A binder for the outer membrane protein assembly factor BamD from Desulfovibrionaceae faced a chemically mixed site, where helices and loops placed aromatic and aliphatic side chains close to polar and charged ones. The problem was to cover the nonpolar surface without leaving buried polar groups unpaired.

The target sequence, possibly a single domain, was: MIWPTTSTQEALEFFGRLRETYPNSEYAQKSVEEMKNCRRLLAEHELYLGDVFWNMNNYGPAWRRYTYIVDNFPDVPEVSAHAKEKALSAYYRYREQQSQKAREQIQGSWKRWFDWL

The starting design, a 77-residue minibinder, was: SNAEEDDKKFRKEMRKAAEYIVRRMRRRRRSAAEARLLRELERLLRRLFGDDDDDDDDDELMQALIRVIAIFLFVYL

Here is the predicted structure of the unmutated complex.
Amino acid sequence: MIWPTTSTQEALEFFGRLRETYPNSEYAQKSVEEMKNCRRLLAEHELYLGDVFWNMNNYGPAWRRYTYIVDNFPDVPEVSAHAKEKALSAYYRYREQQSQKAREQIQGSWKRWFDWL
Amino acid sequence: SNAEEDDKKFRKEMRKAAEYIVRRMRRRRRSAAEARLLRELERLLRRLFGDDDDDDDDDELMQALIRVIAIFLFVYL
Repeated sequence: MIWPTTSTQEALEFFGRLRETYPNSEYAQKSVEEMKNCRRLLAEHELYLGDVFWNMNNYGPAWRRYTYIVDNFPDVPEVSAHAKEKALSAYYRYREQQSQKAREQIQGSWKRWFDWL
Repeated sequence: SNAEEDDKKFRKEMRKAAEYIVRRMRRRRRSAAEARLLRELERLLRRLFGDDDDDDDDDELMQALIRVIAIFLFVYL
């Protein structure tokens, strides 16, 4: 399991502590909500990028993008759980593509050989 | 009031965080995007905490400051 970056977790904890330390500050309350919203939007943007590759049948980069979300956005479970499912699917589709390319290369090699004879 | 006092203290903490980010970013190579955002952070610091006092529309400026701090903390640092 890859931990989220220390600075992300520290930043979220920092703003949470400020909210607790200054409970009557509307700015402190809004800052916690803004941090959570910012994290959600960043995670959704990364998911969109993964989906672009996925919709192009480009499953290697899609897999890497979805895995990045799983590794770096555990604090956004609604997106990271979905990204985990997509990462697994992208991985198997990528492997299927590579296996097909290998089979086609072998078949073409044999056909060229037989045609030579 | 308690709300006014807490807001003053929170504002001071945001100044400290912004100044820390400025110092850390100045010691690094920066992309064009990072450099633009750093200039915006420095502009917000001057408007919120500069010699011209805090009598401007602080609510919008503070929200912008918090947003820029968030971008640095979550994207660049």

All structures and effects described here were computed, and none was confirmed by experiment. Each round introduced substitutions into the best binder so far, termed the parent sequence.

## Round 1

D7E, D58V and M62R altered three binder residues that touched target Y27, D58 only faintly; D7 also hydrogen-bonded to target S25 and the E26 backbone. Predicted binding was far worse than that of the parent sequence. The variant could not be placed reliably, although lengthening D7 might have disturbed its hydrogen bonds.

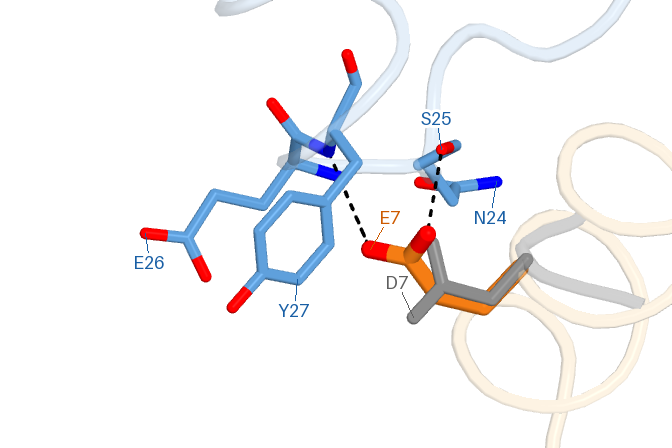
D7E near target S25, E26 and Y27, with the old side chain gray, the new one orange and target residues blue. Only one of the repeated predictions is pictured each time, with dashes for its possible hydrogen bonds; only those that persist from model to model count as bonds in the text.

## Round 2

A3M and E13D changed residues resting on target N24 and L18, respectively, while F74W enlarged a ring lying against target T8, L12, M35 and R39. Together they greatly weakened modelled binding. No dependable structure emerged; the indole may have been too bulky.

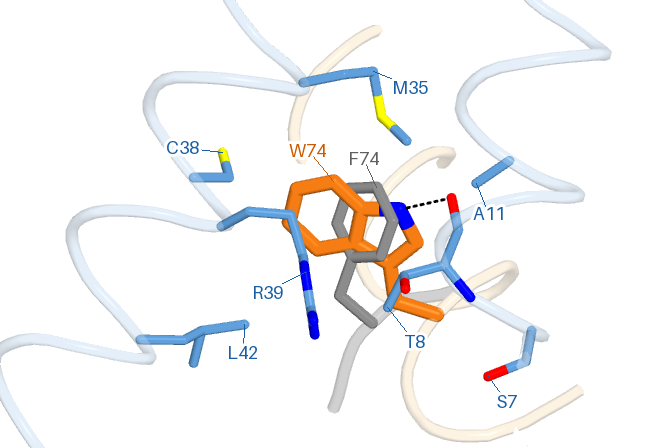
F74W with target T8, M35 and R39.

## Round 3

D59G and A70G removed side chains touching target Y27 and M35, respectively, and L73E replaced a leucine contacting target A11 and F15. The prediction was impaired binding. Both glycines made only marginal contact, while binder E73 lost F15 and approached target E10. Charge repulsion and reduced nonpolar contact probably outweighed new contacts by binder A17 and I66.

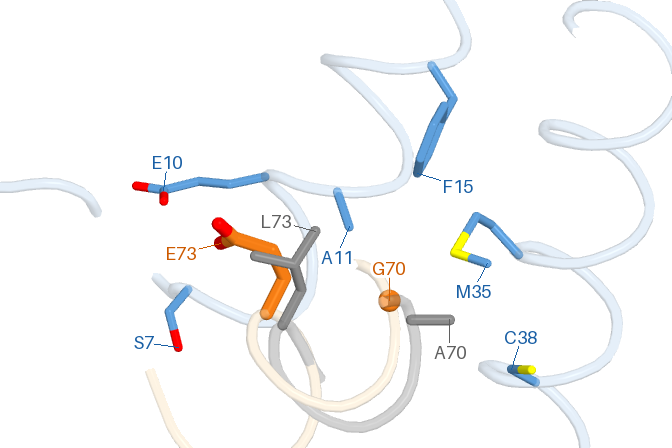
L73E and A70G with target E10, A11, F15 and M35.

## Round 4

A3Q replaced the alanine beside target N24, and F74Y added a hydroxyl to the ring among target T8, L12, M35 and R39. The computed outcome was negative for binding. Binder Q3 only grazed the target, and Y74 exchanged target T8 and L12 for C38 and L42, suggesting that the hydroxyl displaced the ring.

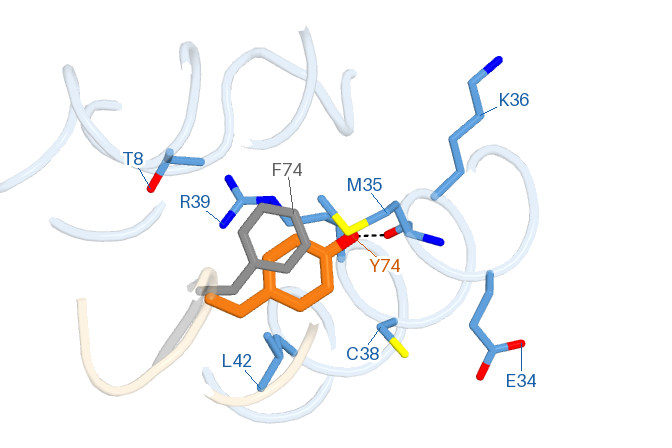
F74Y with target T8, M35, C38, R39 and L42.

## Round 5

I66V shortened a side chain touching target S31 and E34, and A70D placed a charge where alanine had met target M35. Binding was predicted to be much poorer than for the parent sequence. No credible complex resulted, plausibly because a carboxylate was costly to bury between target M35 and the acidic E34.

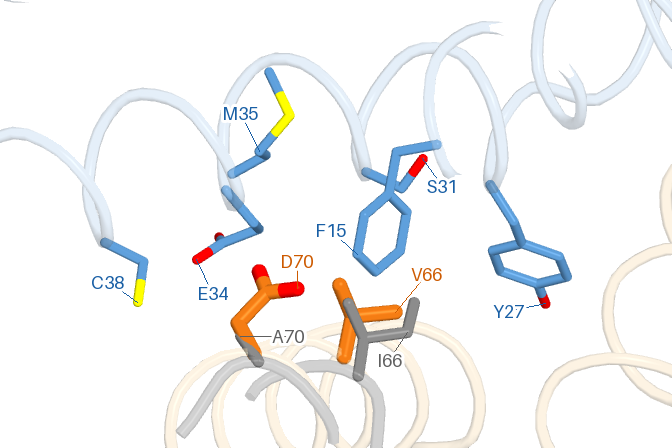
A70D and I66V with target S31, E34 and M35.

## Round 6

D6L removed an aspartate that touched target Y22, N24 and S25 and hydrogen-bonded to N24. It came with F74M, at the ring contacting target T8, L12, M35 and R39, and L77N, at a terminus lacking persistent contact. The set sharply weakened predicted binding. The binder's position became uncertain, perhaps because polar and aromatic anchors were removed together.

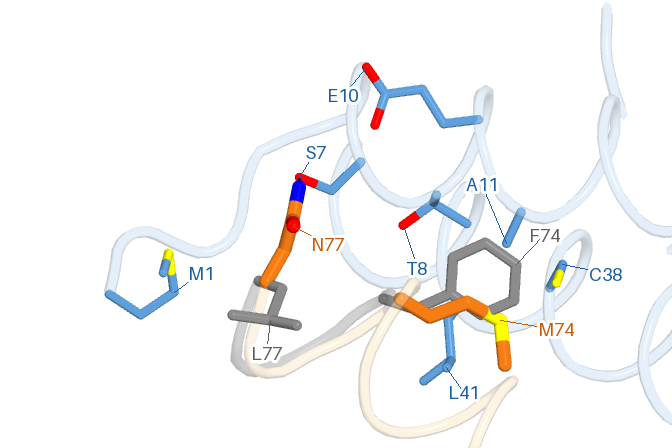
F74M and L77N with target T8, A11, C38 and L41.

## Round 7

L73F replaced the leucine against target A11 and F15, and F74R the adjacent ring against target T8, L12, M35 and R39. Modelling indicated severely impaired binding. Binder F73 touched target E10, A11 and F14 but not F15, R74 reached only target T8 and L42, and binder A3 and V75 lost their contacts. Arginine presumably suited this largely nonpolar pocket, bordered by target R39, poorly.

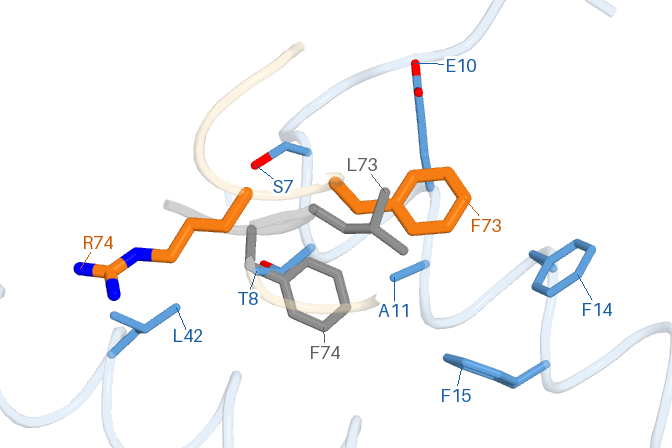
F74R and L73F with target T8, A11, F14, F15 and L42.

## Round 8

F10Y modified a ring touching target L18, Y27, A28 and S31, while A70I enlarged the alanine against target M35. The computed result was positive for binding, and the variant became the parent sequence. Binder Y10 kept the first three contacts and hydrogen-bonded to target S31, while I70 reached target F15, E34, M35 and C38. Binder I66 shifted from target E34 to Y27. The hydrogen bond and fuller packing could each have contributed.

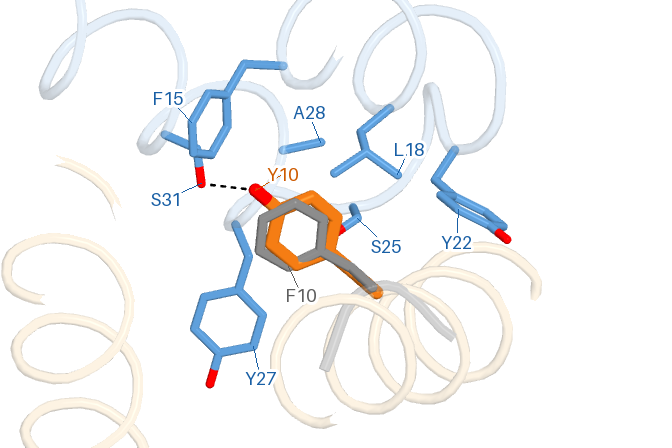
F10Y with target L18, Y27, A28 and S31.

## Round 9

Y10V removed the newly installed tyrosine from target L18, Y27, A28 and S31; M62W and I69P changed residues touching target Y27 and, lightly, F15, respectively. Expected binding fell far below that of the parent sequence. No trustworthy arrangement was found. Valine could hardly replace the ring, and proline probably disrupted the binder's third helix.

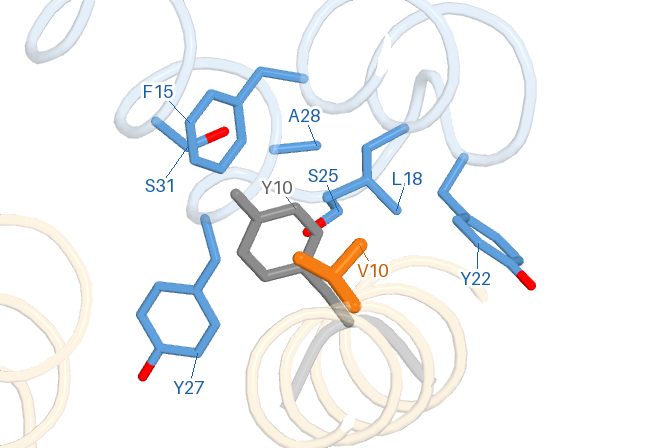
Y10V with target L18, Y27, A28 and S31.

## Round 10

R67Q removed a salt bridge to target E34, and I70P replaced the isoleucine contacting target F15, E34, M35 and C38. The pair greatly weakened computed binding. The complex was unresolved, consistent with losing an ion pair while introducing proline, which lacks the backbone NH that a helix uses.

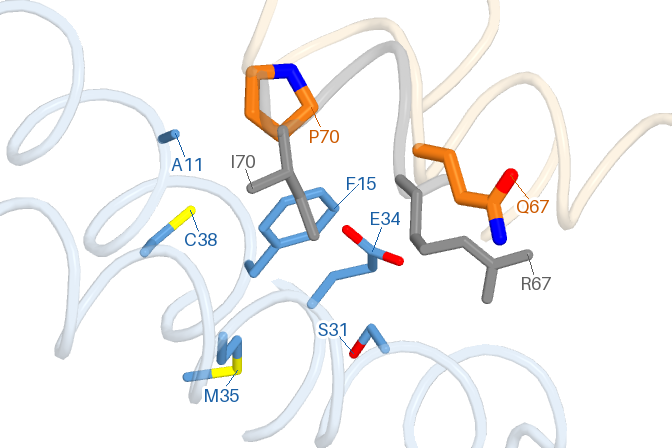
I70P and R67Q with target F15, E34, M35 and C38.

## Round 11

K9R exchanged basic residues against target Y22, and D59E lengthened an aspartate that touched and hydrogen-bonded to target Y27. The prediction was essentially unaltered binding, and the parent sequence was retained. Binder R9 still met target Y22, whereas E59 only brushed Y27, suggesting that this hydrogen bond contributed little.

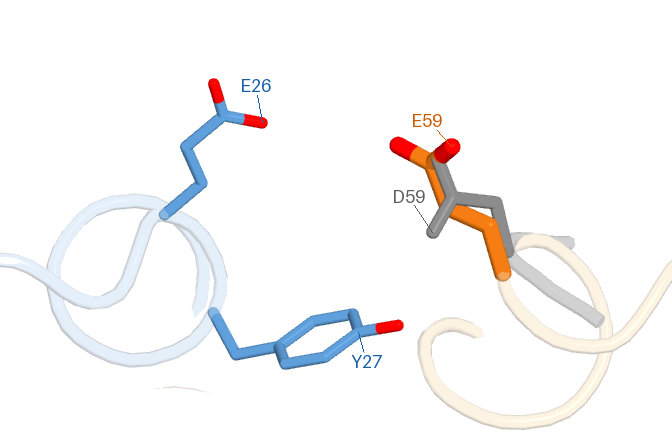
D59E with target E26 and Y27.

## Round 12

I70V trimmed the side chain against target F15, E34, M35 and C38, while F74Y modified a ring now touching target T8, A11, L12, F15, M35 and R39. The computed effect on binding was unfavorable. Binder V70 kept the same partners, Y74 traded target F15 for C38, and binder Q63 gained a hydrogen bond to target E34. Looser filling by valine or a poorly accommodated hydroxyl could explain the loss.

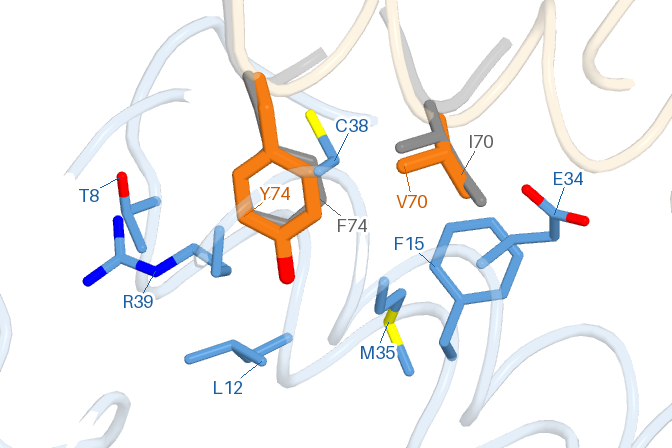
F74Y and I70V with target L12, F15, M35 and C38.

## Round 13

I66V shortened the residue against target Y27 and S31, and L73N made the contact with target A11 and F15 polar. Modelled binding was weaker than that of the parent sequence. Binder V66 touched target F15 and S31, while N73 met only target S7. A new salt bridge between binder D59 and target K30 apparently could not offset leucine's lost nonpolar contacts.

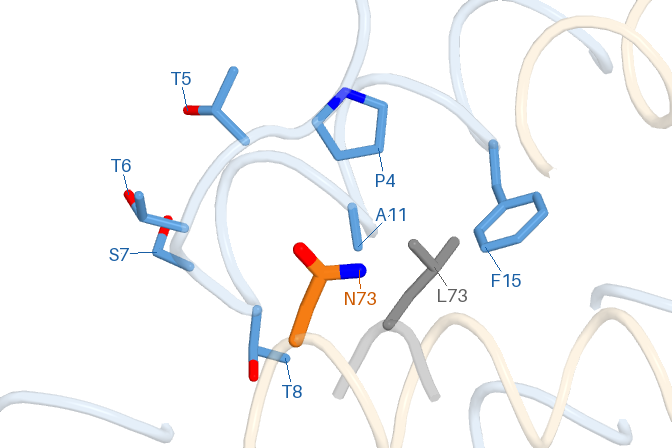
L73N with target S7, A11 and F15.

## Round 14

N2S and V75A shortened residues touching target N24 and L42, respectively, and I70M replaced the isoleucine against target F15, E34, M35 and C38. These substitutions strengthened predicted binding and were carried forward. Binder M70 added target S31 to those partners, A75 retained L42, and S2 scarcely reached N24. Binder L73 gained target F14, while Y10 gained target S25 but lost its hydrogen bond to S31. Flexible methionine may have fitted better, although its effect was not isolated.

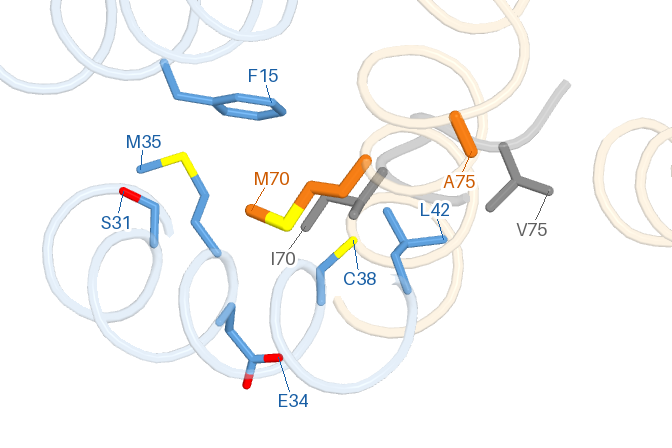
I70M and V75A with target F15, S31, M35 and L42.

## Round 15

D6L replaced the aspartate that touched target Y22, N24 and S25 and hydrogen-bonded to the N24 backbone; D59N neutralized a hydrogen-bonding partner of target Y27. The model indicated greatly impaired binding and gave no reliable placement. Since round 11 had tolerated a change at binder position 59, leucine's inability to hydrogen-bond through its side chain was the likelier cause.

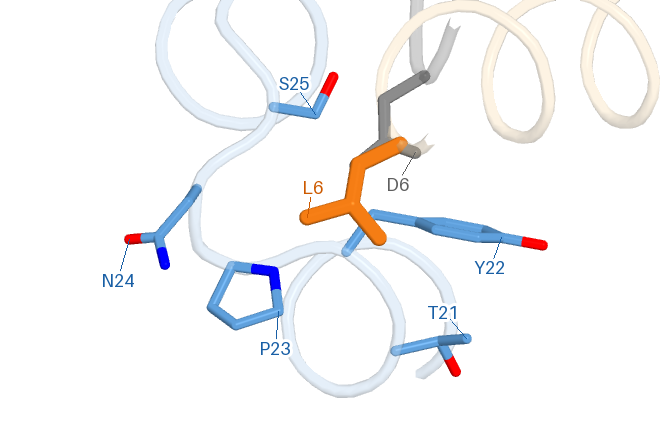
D6L with target Y22, N24 and S25.

## Round 16

A3L enlarged the alanine against target N24, and D6L again removed the aspartate bound to that residue's backbone. The computed outcome was strongly negative for binding, with no settled geometry. All three variants containing D6L had fared this way, implicating the aspartate, although it was never changed alone.

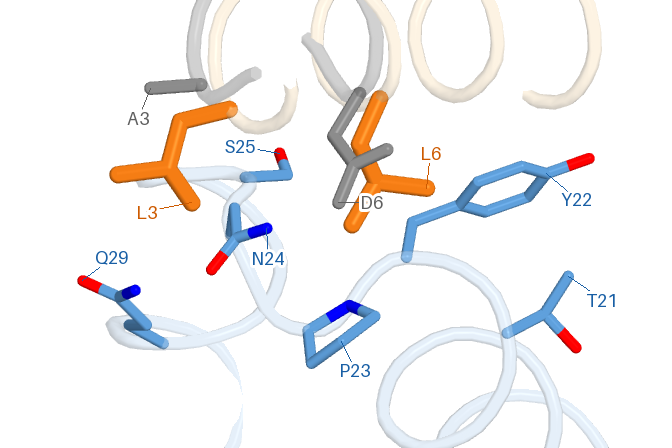
D6L and A3L, overlaid on the earlier design's pose, with target Y22, N24 and S25.

## Round 17

D7N neutralized the residue hydrogen-bonded to target S25 and the E26 backbone, Y10K replaced the ring among target L18, Y22, S25, Y27 and A28, and M62I altered a contact with target Y27. Predicted binding was far inferior to that of the parent sequence. No convincing complex formed in the model, possibly because hydrogen bonding and aromatic packing suffered together.

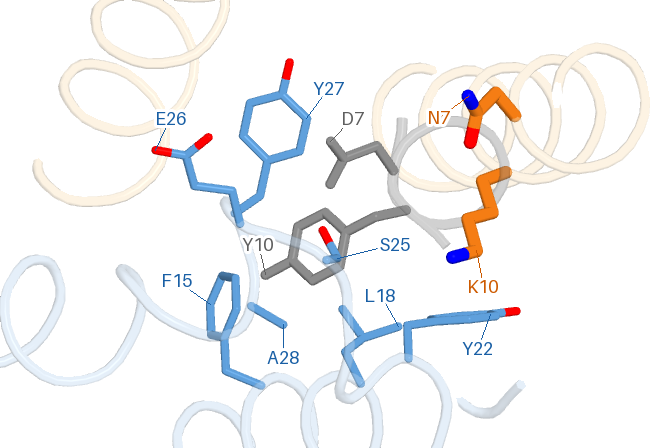
Y10K and D7N, overlaid on the earlier design's pose, with target L18, S25, E26 and Y27.

## Requirements of the site

The best design came from round 14 and differed from the start by N2S, F10Y, A70M and V75A. It had a confidently modelled interface and far better predicted binding than the starting design.

Its sequence was: SSAEEDDKKYRKEMRKAAEYIVRRMRRRRRSAAEARLLRELERLLRRLFGDDDDDDDDDELMQALIRVIMIFLFAYL

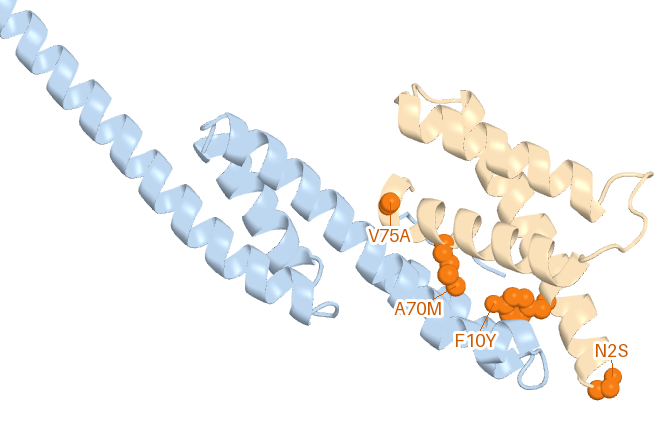
The final complex, with the target pale blue, the binder pale orange and side chains differing from the start as orange spheres.

Because substitutions always came in groups, individual preferences remained inferences. On the binder's first helix, the predictions favored aspartates at positions 6 and 7, hydrogen-bonded to the target's N24 to E26 segment, and an aromatic ring at position 10 against target L18, Y27 and A28. On the third helix, they favored a sizeable nonpolar residue at position 70, methionine or isoleucine, against target F15, M35 and C38, with leucine at 73 beside target F15 and phenylalanine at 74 against target L12 and M35. Binder M62 and I66 covered target Y27, and R67 paired with target E34.

Binder positions 2, 9, 59 and 75 accepted modest changes. The predictions argued against leucine at position 6, loss of the ring at 10, prolines within the third helix, small, polar or charged replacements at 70 and 73, and every alternative to phenylalanine tried at 74.